The target is a DUF2508 family protein from Bacillaceae.

Target sequence: MFFRRKGWLRKEFDEKLLTQLTDIRTDWANQKALVDKSFDPSEEILSYAKLTEAKYFYLLKQAKNRKINIRK

Starting minibinder sequence: SARIEAAKRRLYRIAAENPRHGRHLRDVVDHFKPPEHGREFLRRLEEILRIVRGNPRLDRWFRAAIRAFRELVRAAQ

This is the structural model for those sequences.
């Protein structure tokens, strides 16, 4: 188990997760803004925004379960 | 764990059928690790199904995703 013997690999995994959280949070904010400004948002746009939100909260829960610092 | 891998494979196939939405589904599956259950994500998928009921293509896709993700959650119990 390589991550067990090399703490930097576990740190690398946690940093990747934090990077994905930052990216998805930005994507979610952009999608929400698009929906809020849309005259008549399609079900495709709405469902994509809600799926982005669902992924964000999923990854956030993963980070909390691993006790990764997510205050940034 | 054969059941978990079978459910993941099914989910990757479903994700490929809708590349845009499927990217997010794939990312969630990539991070799925027992003992984490994914029940909240499943519940949110079910909420989205109500949004897409007027779009048969999306309705069908989300129903397939929900069914396969429910199998994943159950296999990880």
């Amino acid at each position: 188990m390589f991550f067990r013997r090399k703490g930097w690999l576990r740190k690398e995994f946690d940093e990747k997760l934090l990077t994905q959280l930052t990216d998805i949070r930005t994507d979610w904010a952009n999608q929400k803004a698009l929906v809020d400004k849309s005259f008549d948002p399609s079900e495709e746009i709405l469902s994509y925004a809600k799926l982005t939100e669902a992924k964000y909260f999923y990854l956030l829960k993963q980070a909390k379960n691993r006790k990764i610092n997510i205050r940034k | 764990s054969a059941r978990i891998e079978a459910a993941k494979r099914r989910l990757y196939r479903i994700a490929a059928e809708n590349p845009r939405h499927g990217r997010h589904l794939r990312d969630v599956v990539d991070h799925f690790k027992p003992p984490e259950h994914g029940r909240e994500f499943l519940r949110r998928l079910e909420e989205i199904l109500r949004i897409v009921r007027g779009n048969p293509r999306l309705d069908r896709w989300f129903r397939a995703a929900i069914r396969a993700f429910r199998e994943l959650v159950r296999a990880a119990q």

Every structure and binding outcome here is a computed prediction, not a measurement.

Is E to L at binder position 36 predicted to enhance affinity, reduce it or be neutral, with the starting design as the reference? Neutral. In helix 3, E36 hydrogen-bonds to target Q62, whereas leucine rests against target Y58, K61 and Q62. Trading a polar bond for nonpolar contact seems to come out even, and the mutation is not kept.

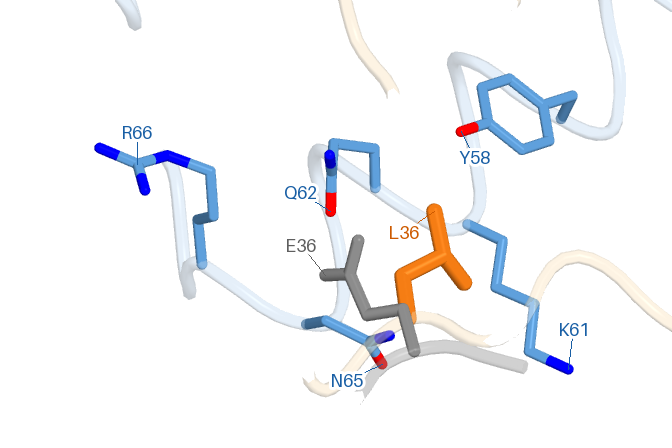
E to L at position 36, with the old side chain in gray, the new one in orange, and target Y58, K61, Q62, N65 and R66 in blue. Here and below, any dashes link polar atoms that lie close in one sampled model; a bond that most other predictions lack is treated as absent in the text.

True or false: R to Q at position 20, with R to K at position 53, weakens predicted binding? False; it barely shifts. Glutamine lies against target Y48 as the arginine does. The binder's loop residue R53 only grazes target E43, so little is lost when lysine finds no lasting partner. The reference stays.

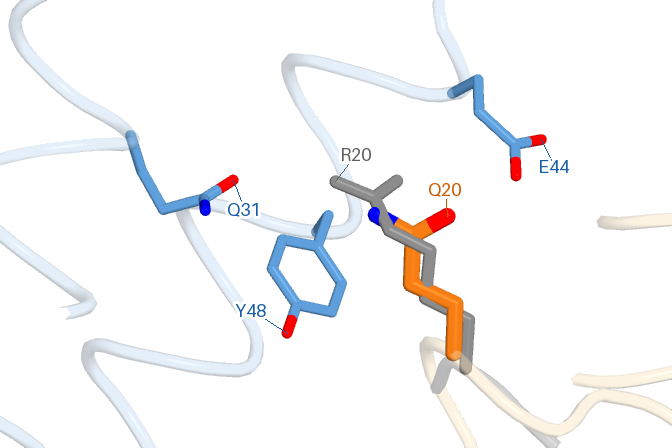
R to Q at position 20, near target Q31, E44 and Y48.

Would E to A at position 5 leave the binder binding any differently from the reference? No, essentially no differently in the prediction. Neither side chain at this helix 1 position keeps contact with the target, which probably explains the result. The mutation is set aside.

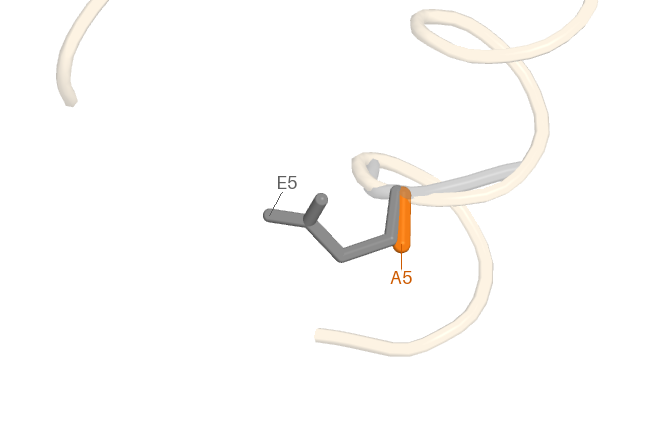
E to A at position 5, with the old binder overlaid on the new pose and no target residue close enough to draw.

Should you expect H to Q at position 24, with I to L at position 51, to boost binding? No, expect no change. In helix 2, glutamine preserves the histidine's hydrogen bonds to target Y48, T52 and K55, as its amide can likewise donate and accept them. In helix 3, I51 sits against target L46 and K50, while leucine only brushes E43 and K50. New contacts elsewhere, including binder W61 against target L51, may compensate. Neither mutation is kept.

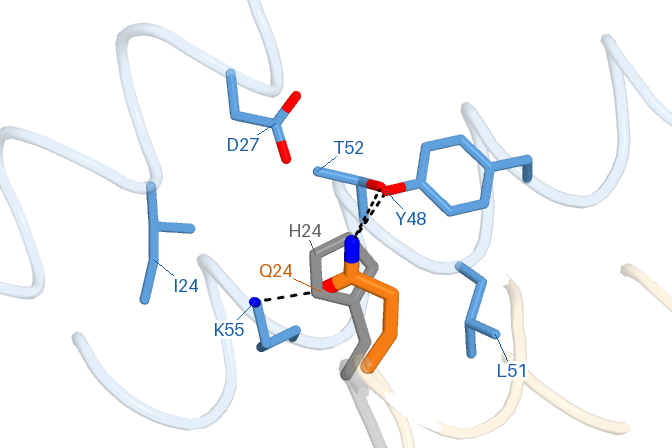
H to Q at position 24, among target Y48, L51, T52 and K55.

How would you classify G to T at position 54: affinity-enhancing, affinity-reducing or neutral? The prediction is neutral. This loop residue hydrogen-bonds to target E43 through its backbone either way, and threonine adds a side-chain bond to the same glutamate. Such a bond may gain little over one to water. Glycine stays.

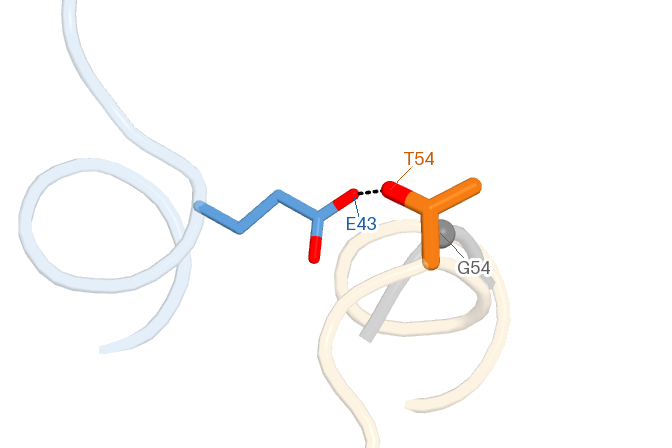
G to T at position 54, beside target E43.

True or false: V to I at position 52 makes a weaker binder? False; computed binding hardly moves. At the end of helix 3, valine skims target E43 and S47, and the longer isoleucine settles against E43. Extra hydrocarbon beside a charged side chain apparently offers little, and the reference is unchanged.

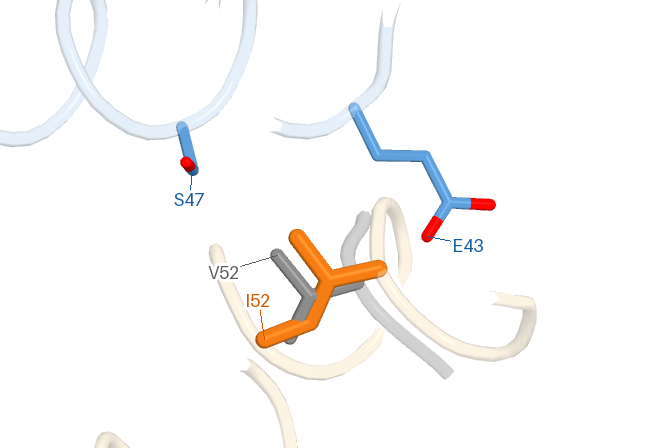
V to I at position 52, near target E43 and S47.

Would H to Q at position 24, with V to Y at position 28, change how the binder holds the target? Yes, it is predicted to bind more weakly. Q24 still hydrogen-bonds to target Y48 and K55. V28, in helix 2, fits against target K55 and Y58, but tyrosine retains only Y58, and binder F41 loses its contacts with target L51 and Y58. Since Q24 is tolerated in an earlier mutant, crowding by the large ring is a plausible cause, though Y28 is not tested alone. Both mutations are dropped.

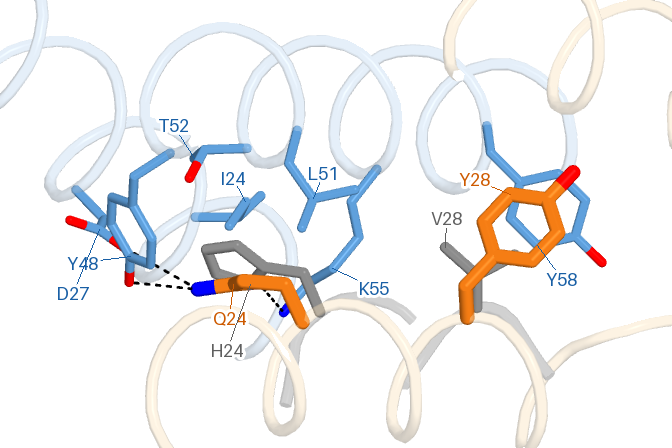
H to Q at position 24 and V to Y at position 28, with target D27, Y48, L51, K55 and Y58.

Should you expect a boost from H to L at position 31, with P to D at position 34? Yes, stronger binding is predicted. In helix 2, H31 hydrogen-bonds to target Q20 and leans on L59. Leucine instead meets target F13 and L17, keeping the backbone bond to Q62 and adding one to Y58. In the loop, P34 has no lasting contact, and aspartate just reaches target N65. Binder K33 also comes to lie against target F13. Matching leucine to a hydrophobic patch is the likelier explanation, but the pair does not separate the effects. This mutant becomes the reference.

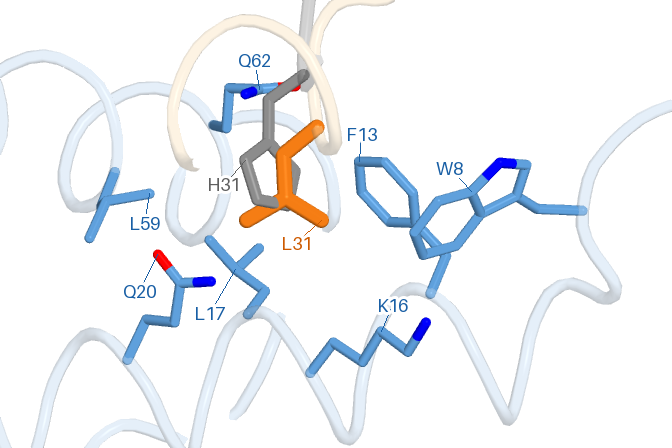
H to L at position 31, among target F13, L17, Q20, L59 and Q62.

Does D to A at position 34 count as affinity-enhancing, affinity-reducing or neutral? It is computed to be neutral. Alanine gives up the faint contact with target N65 at no evident cost. The aspartate side chain thus seems unnecessary for the preceding gain, although removing proline might still matter. The reference keeps D34.

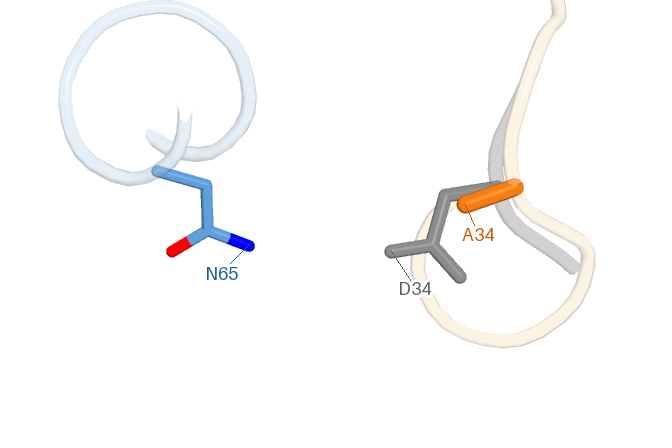
D to A at position 34, near target N65.

True or false: H to A at position 21, with D to L at position 27, weakens the binder? True, predicted binding becomes far weaker. In helix 2, H21 touches target E44, S47, Y48 and L51, hydrogen-bonding to S47 and the Y48 backbone; alanine merely touches Y48. Leucine at 27 stays against target Q20 and K55 but cannot form the aspartate's salt bridge to K55. Binder H24 also loses its hold on target Y48. Either mutation could be costly, and neither is kept.

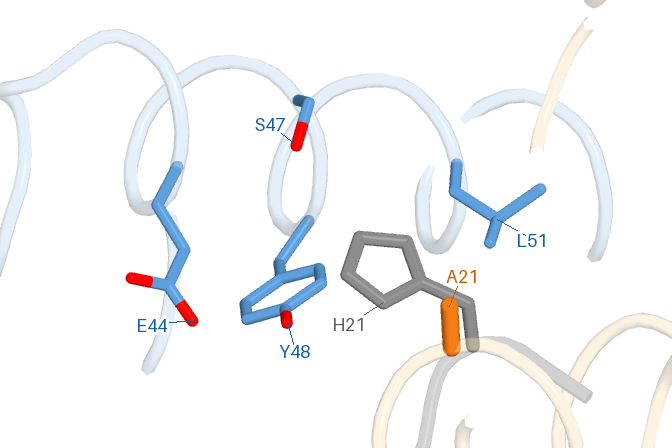
H to A at position 21, with target E44, S47, Y48 and L51.

Would D to Y at position 27, on its own, make any difference to binding? Yes, the mutant is modelled to bind far more weakly. Tyrosine still lies against target Q20 and K55, but the salt bridge is gone. Binder H24 also parts from target T52, and binder L31 from target L17. Both uncharged, larger replacements at 27 accompany a steep decline, suggesting that a small acidic residue suits the spot facing target K55. The aspartate stays.

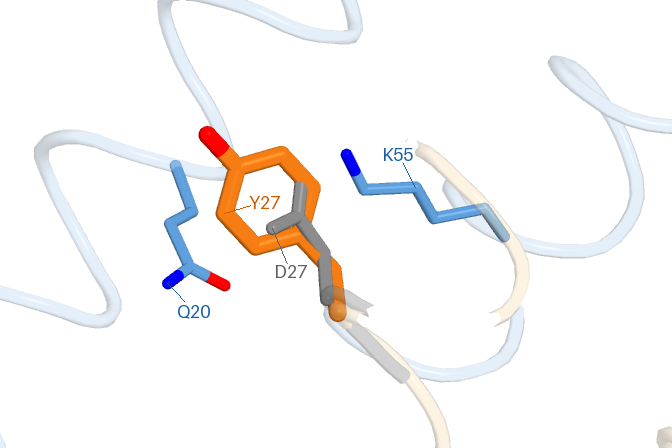
D to Y at position 27, beside target Q20 and K55.

Should you expect L to Y at position 31 to boost binding? No, expect a decline. Tyrosine keeps the contacts with target F13 and L17, reaches L59 and hydrogen-bonds to the L17 backbone. These contacts alone do not explain the loss; perhaps a rigid ring with a polar tip fits the patch less comfortably. Leucine is retained.

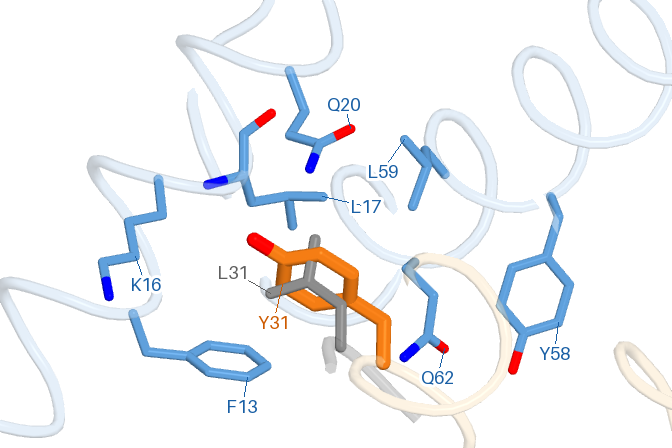
L to Y at position 31, among target F13, L17, Y58, L59 and Q62.

Is L to G at position 31, with H to N at position 37, affinity-enhancing, affinity-reducing or neutral? Affinity-reducing, by prediction. Glycine keeps the backbone bond to target Q62 but has no side chain to cover F13 and L17. In helix 3, H37 spans target Y58, K61, Q62 and N65, while asparagine engages only Y58 and K61. Lost hydrophobic contact at 31 is a reasonable explanation, though N37 may contribute. The reference stands.

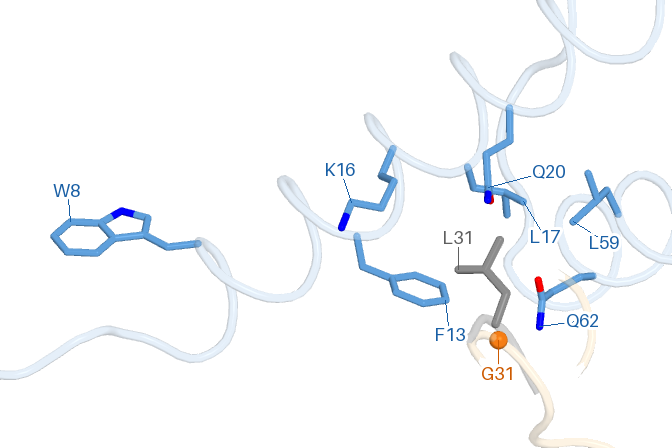
L to G at position 31, near target F13, L17, Q20, L59 and Q62.

True or false: H to T at position 24 loosens the binder's hold? False; predicted binding is about the same. Histidine hydrogen-bonds to target D27, Y48, T52 and K55, whereas threonine simply rests against L51 and K55. That elaborate polar network seems to provide little net benefit, perhaps because its groups must shed water to form it. The mutation is not carried forward.

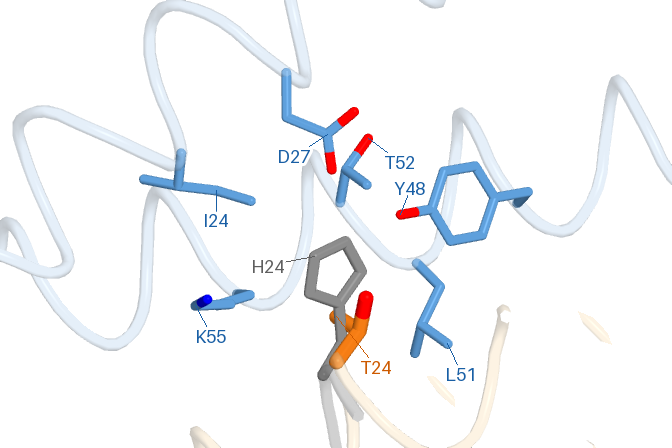
H to T at position 24, with target D27, Y48, L51, T52 and K55.

Would a mutant with R to V at position 20 and L to T at position 31 bind differently from the reference? Yes, more weakly in the prediction. Valine preserves the contact with target Y48, although neighboring binder H21 loses its bond to that residue's backbone. Threonine touches target F13 and L59 but no longer L17. A shorter, more polar side chain probably serves this patch less well, though V20 may share responsibility. Both mutations are discarded.

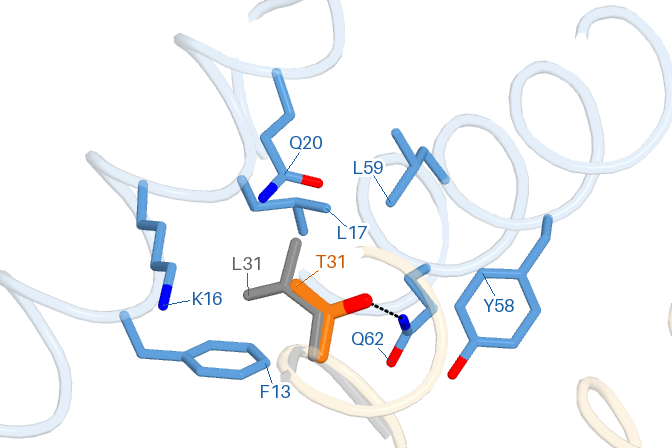
L to T at position 31, among target F13, L17, Y58, L59 and Q62.

Should you expect F to Y at position 62 to boost binding? Yes, a boost is predicted. In helix 4, phenylalanine sits against target S47 and L51, and tyrosine only grazes them, so its own contacts do not explain the gain. Elsewhere, binder R20 gains a salt bridge to target E44, and binder H21 hydrogen-bonds to E44 in place of S47 and the Y48 backbone. Binder R44 also pairs with target E53, though that happens in unimproved mutants too. The added hydroxyl may act indirectly, by adjusting how the helices sit. This mutant becomes the reference.

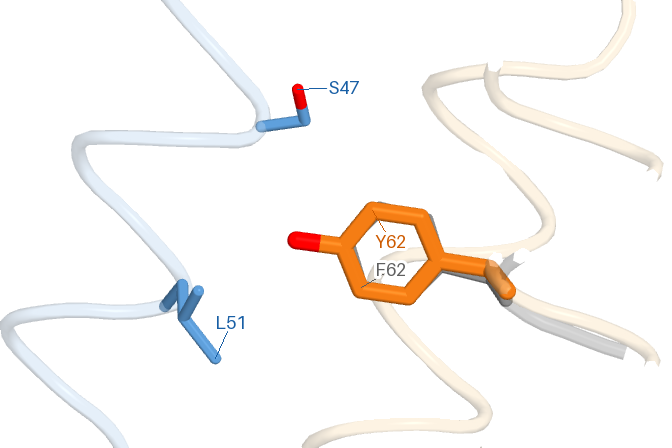
F to Y at position 62, near target S47 and L51.

How would you classify K to Y at position 33, with F to V at position 41: enhancing, reducing or neutral? It reduces predicted affinity. The binder's loop residue K33 lies against target F13, and tyrosine exchanges this for a backbone bond to Y58. In helix 3, F41 touches target A54 and Y58, but the smaller valine reaches only Y58. Binder H37 also slips away from target Q62 and N65. Lost packing at either site could be responsible, and neither mutation is kept.

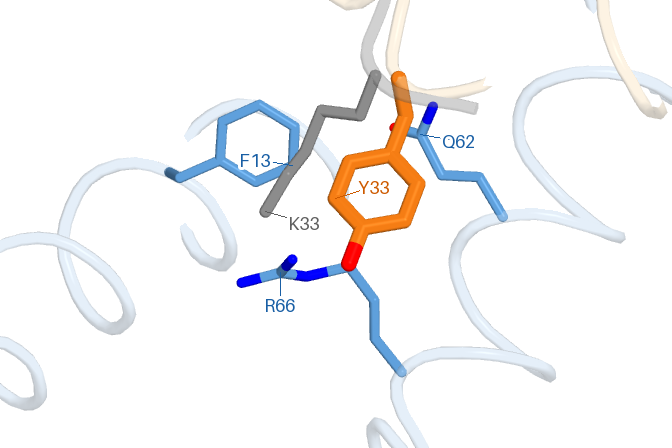
K to Y at position 33, with target F13, Q62 and R66.

True or false: H to I at position 37 makes a weaker binder? False; modelled binding scarcely changes. Isoleucine loses the hydrogen bond to target N65 but covers the same stretch of Y58, K61, Q62 and N65. Covering that surface appears to matter more than the bond. The reference keeps histidine.

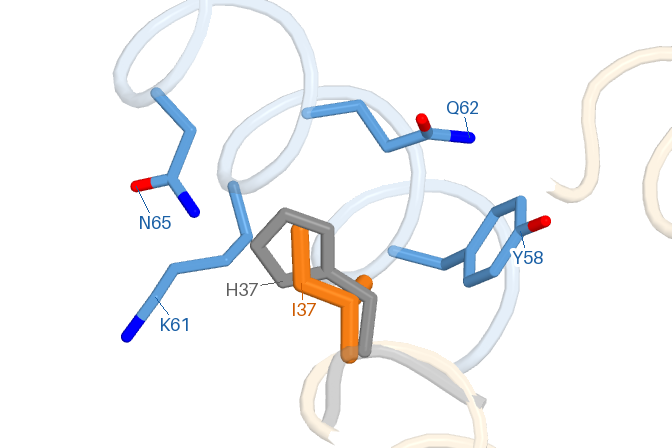
H to I at position 37, beside target Y58, K61, Q62 and N65.

The best design overall carries H to L at position 31, P to D at position 34 and F to Y at position 62, and it is predicted to bind far better than the starting design.

Final sequence: SARIEAAKRRLYRIAAENPRHGRHLRDVVDLFKDPEHGREFLRRLEEILRIVRGNPRLDRWYRAAIRAFRELVRAAQ

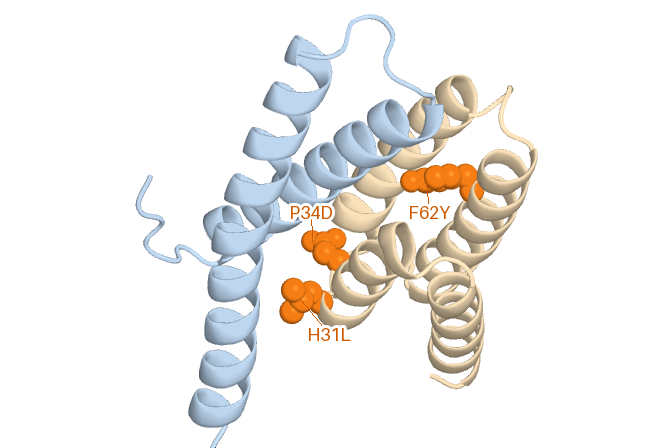
The whole final complex, with the target in pale blue, the binder in pale orange and the side chains that differ from the start as orange spheres.

The predictions favor a binder that lays helices 2 and 3 across the target's helices, combining fitted hydrophobic contacts with complementary charges. At binder position 31 they favor leucine against target F13 and L17; tyrosine does worse, as do the paired mutants containing glycine or threonine. At position 27 they favor aspartate, facing target K55. At position 62 they prefer tyrosine to phenylalanine, apparently for an indirect reason.

Less directly, since the evidence comes from paired mutations, they support keeping binder H21 beside target E44 and Y48, a compact V28 against target K55 and Y58, K33 on target F13, and an aromatic F41 over target A54 and Y58. Binder R44 and I48 also sit in the modelled interface but are untested. Positions 24 and 37 tolerate threonine and isoleucine respectively, which keep packing while giving up hydrogen bonds.

What the predictions discourage is replacing the binder's aspartate at 27 with a bulky uncharged residue, and probably crowding position 28 or trimming the side chains at 21, 31 and 41. An added hydrogen bond is, by itself, no assurance of better predicted binding.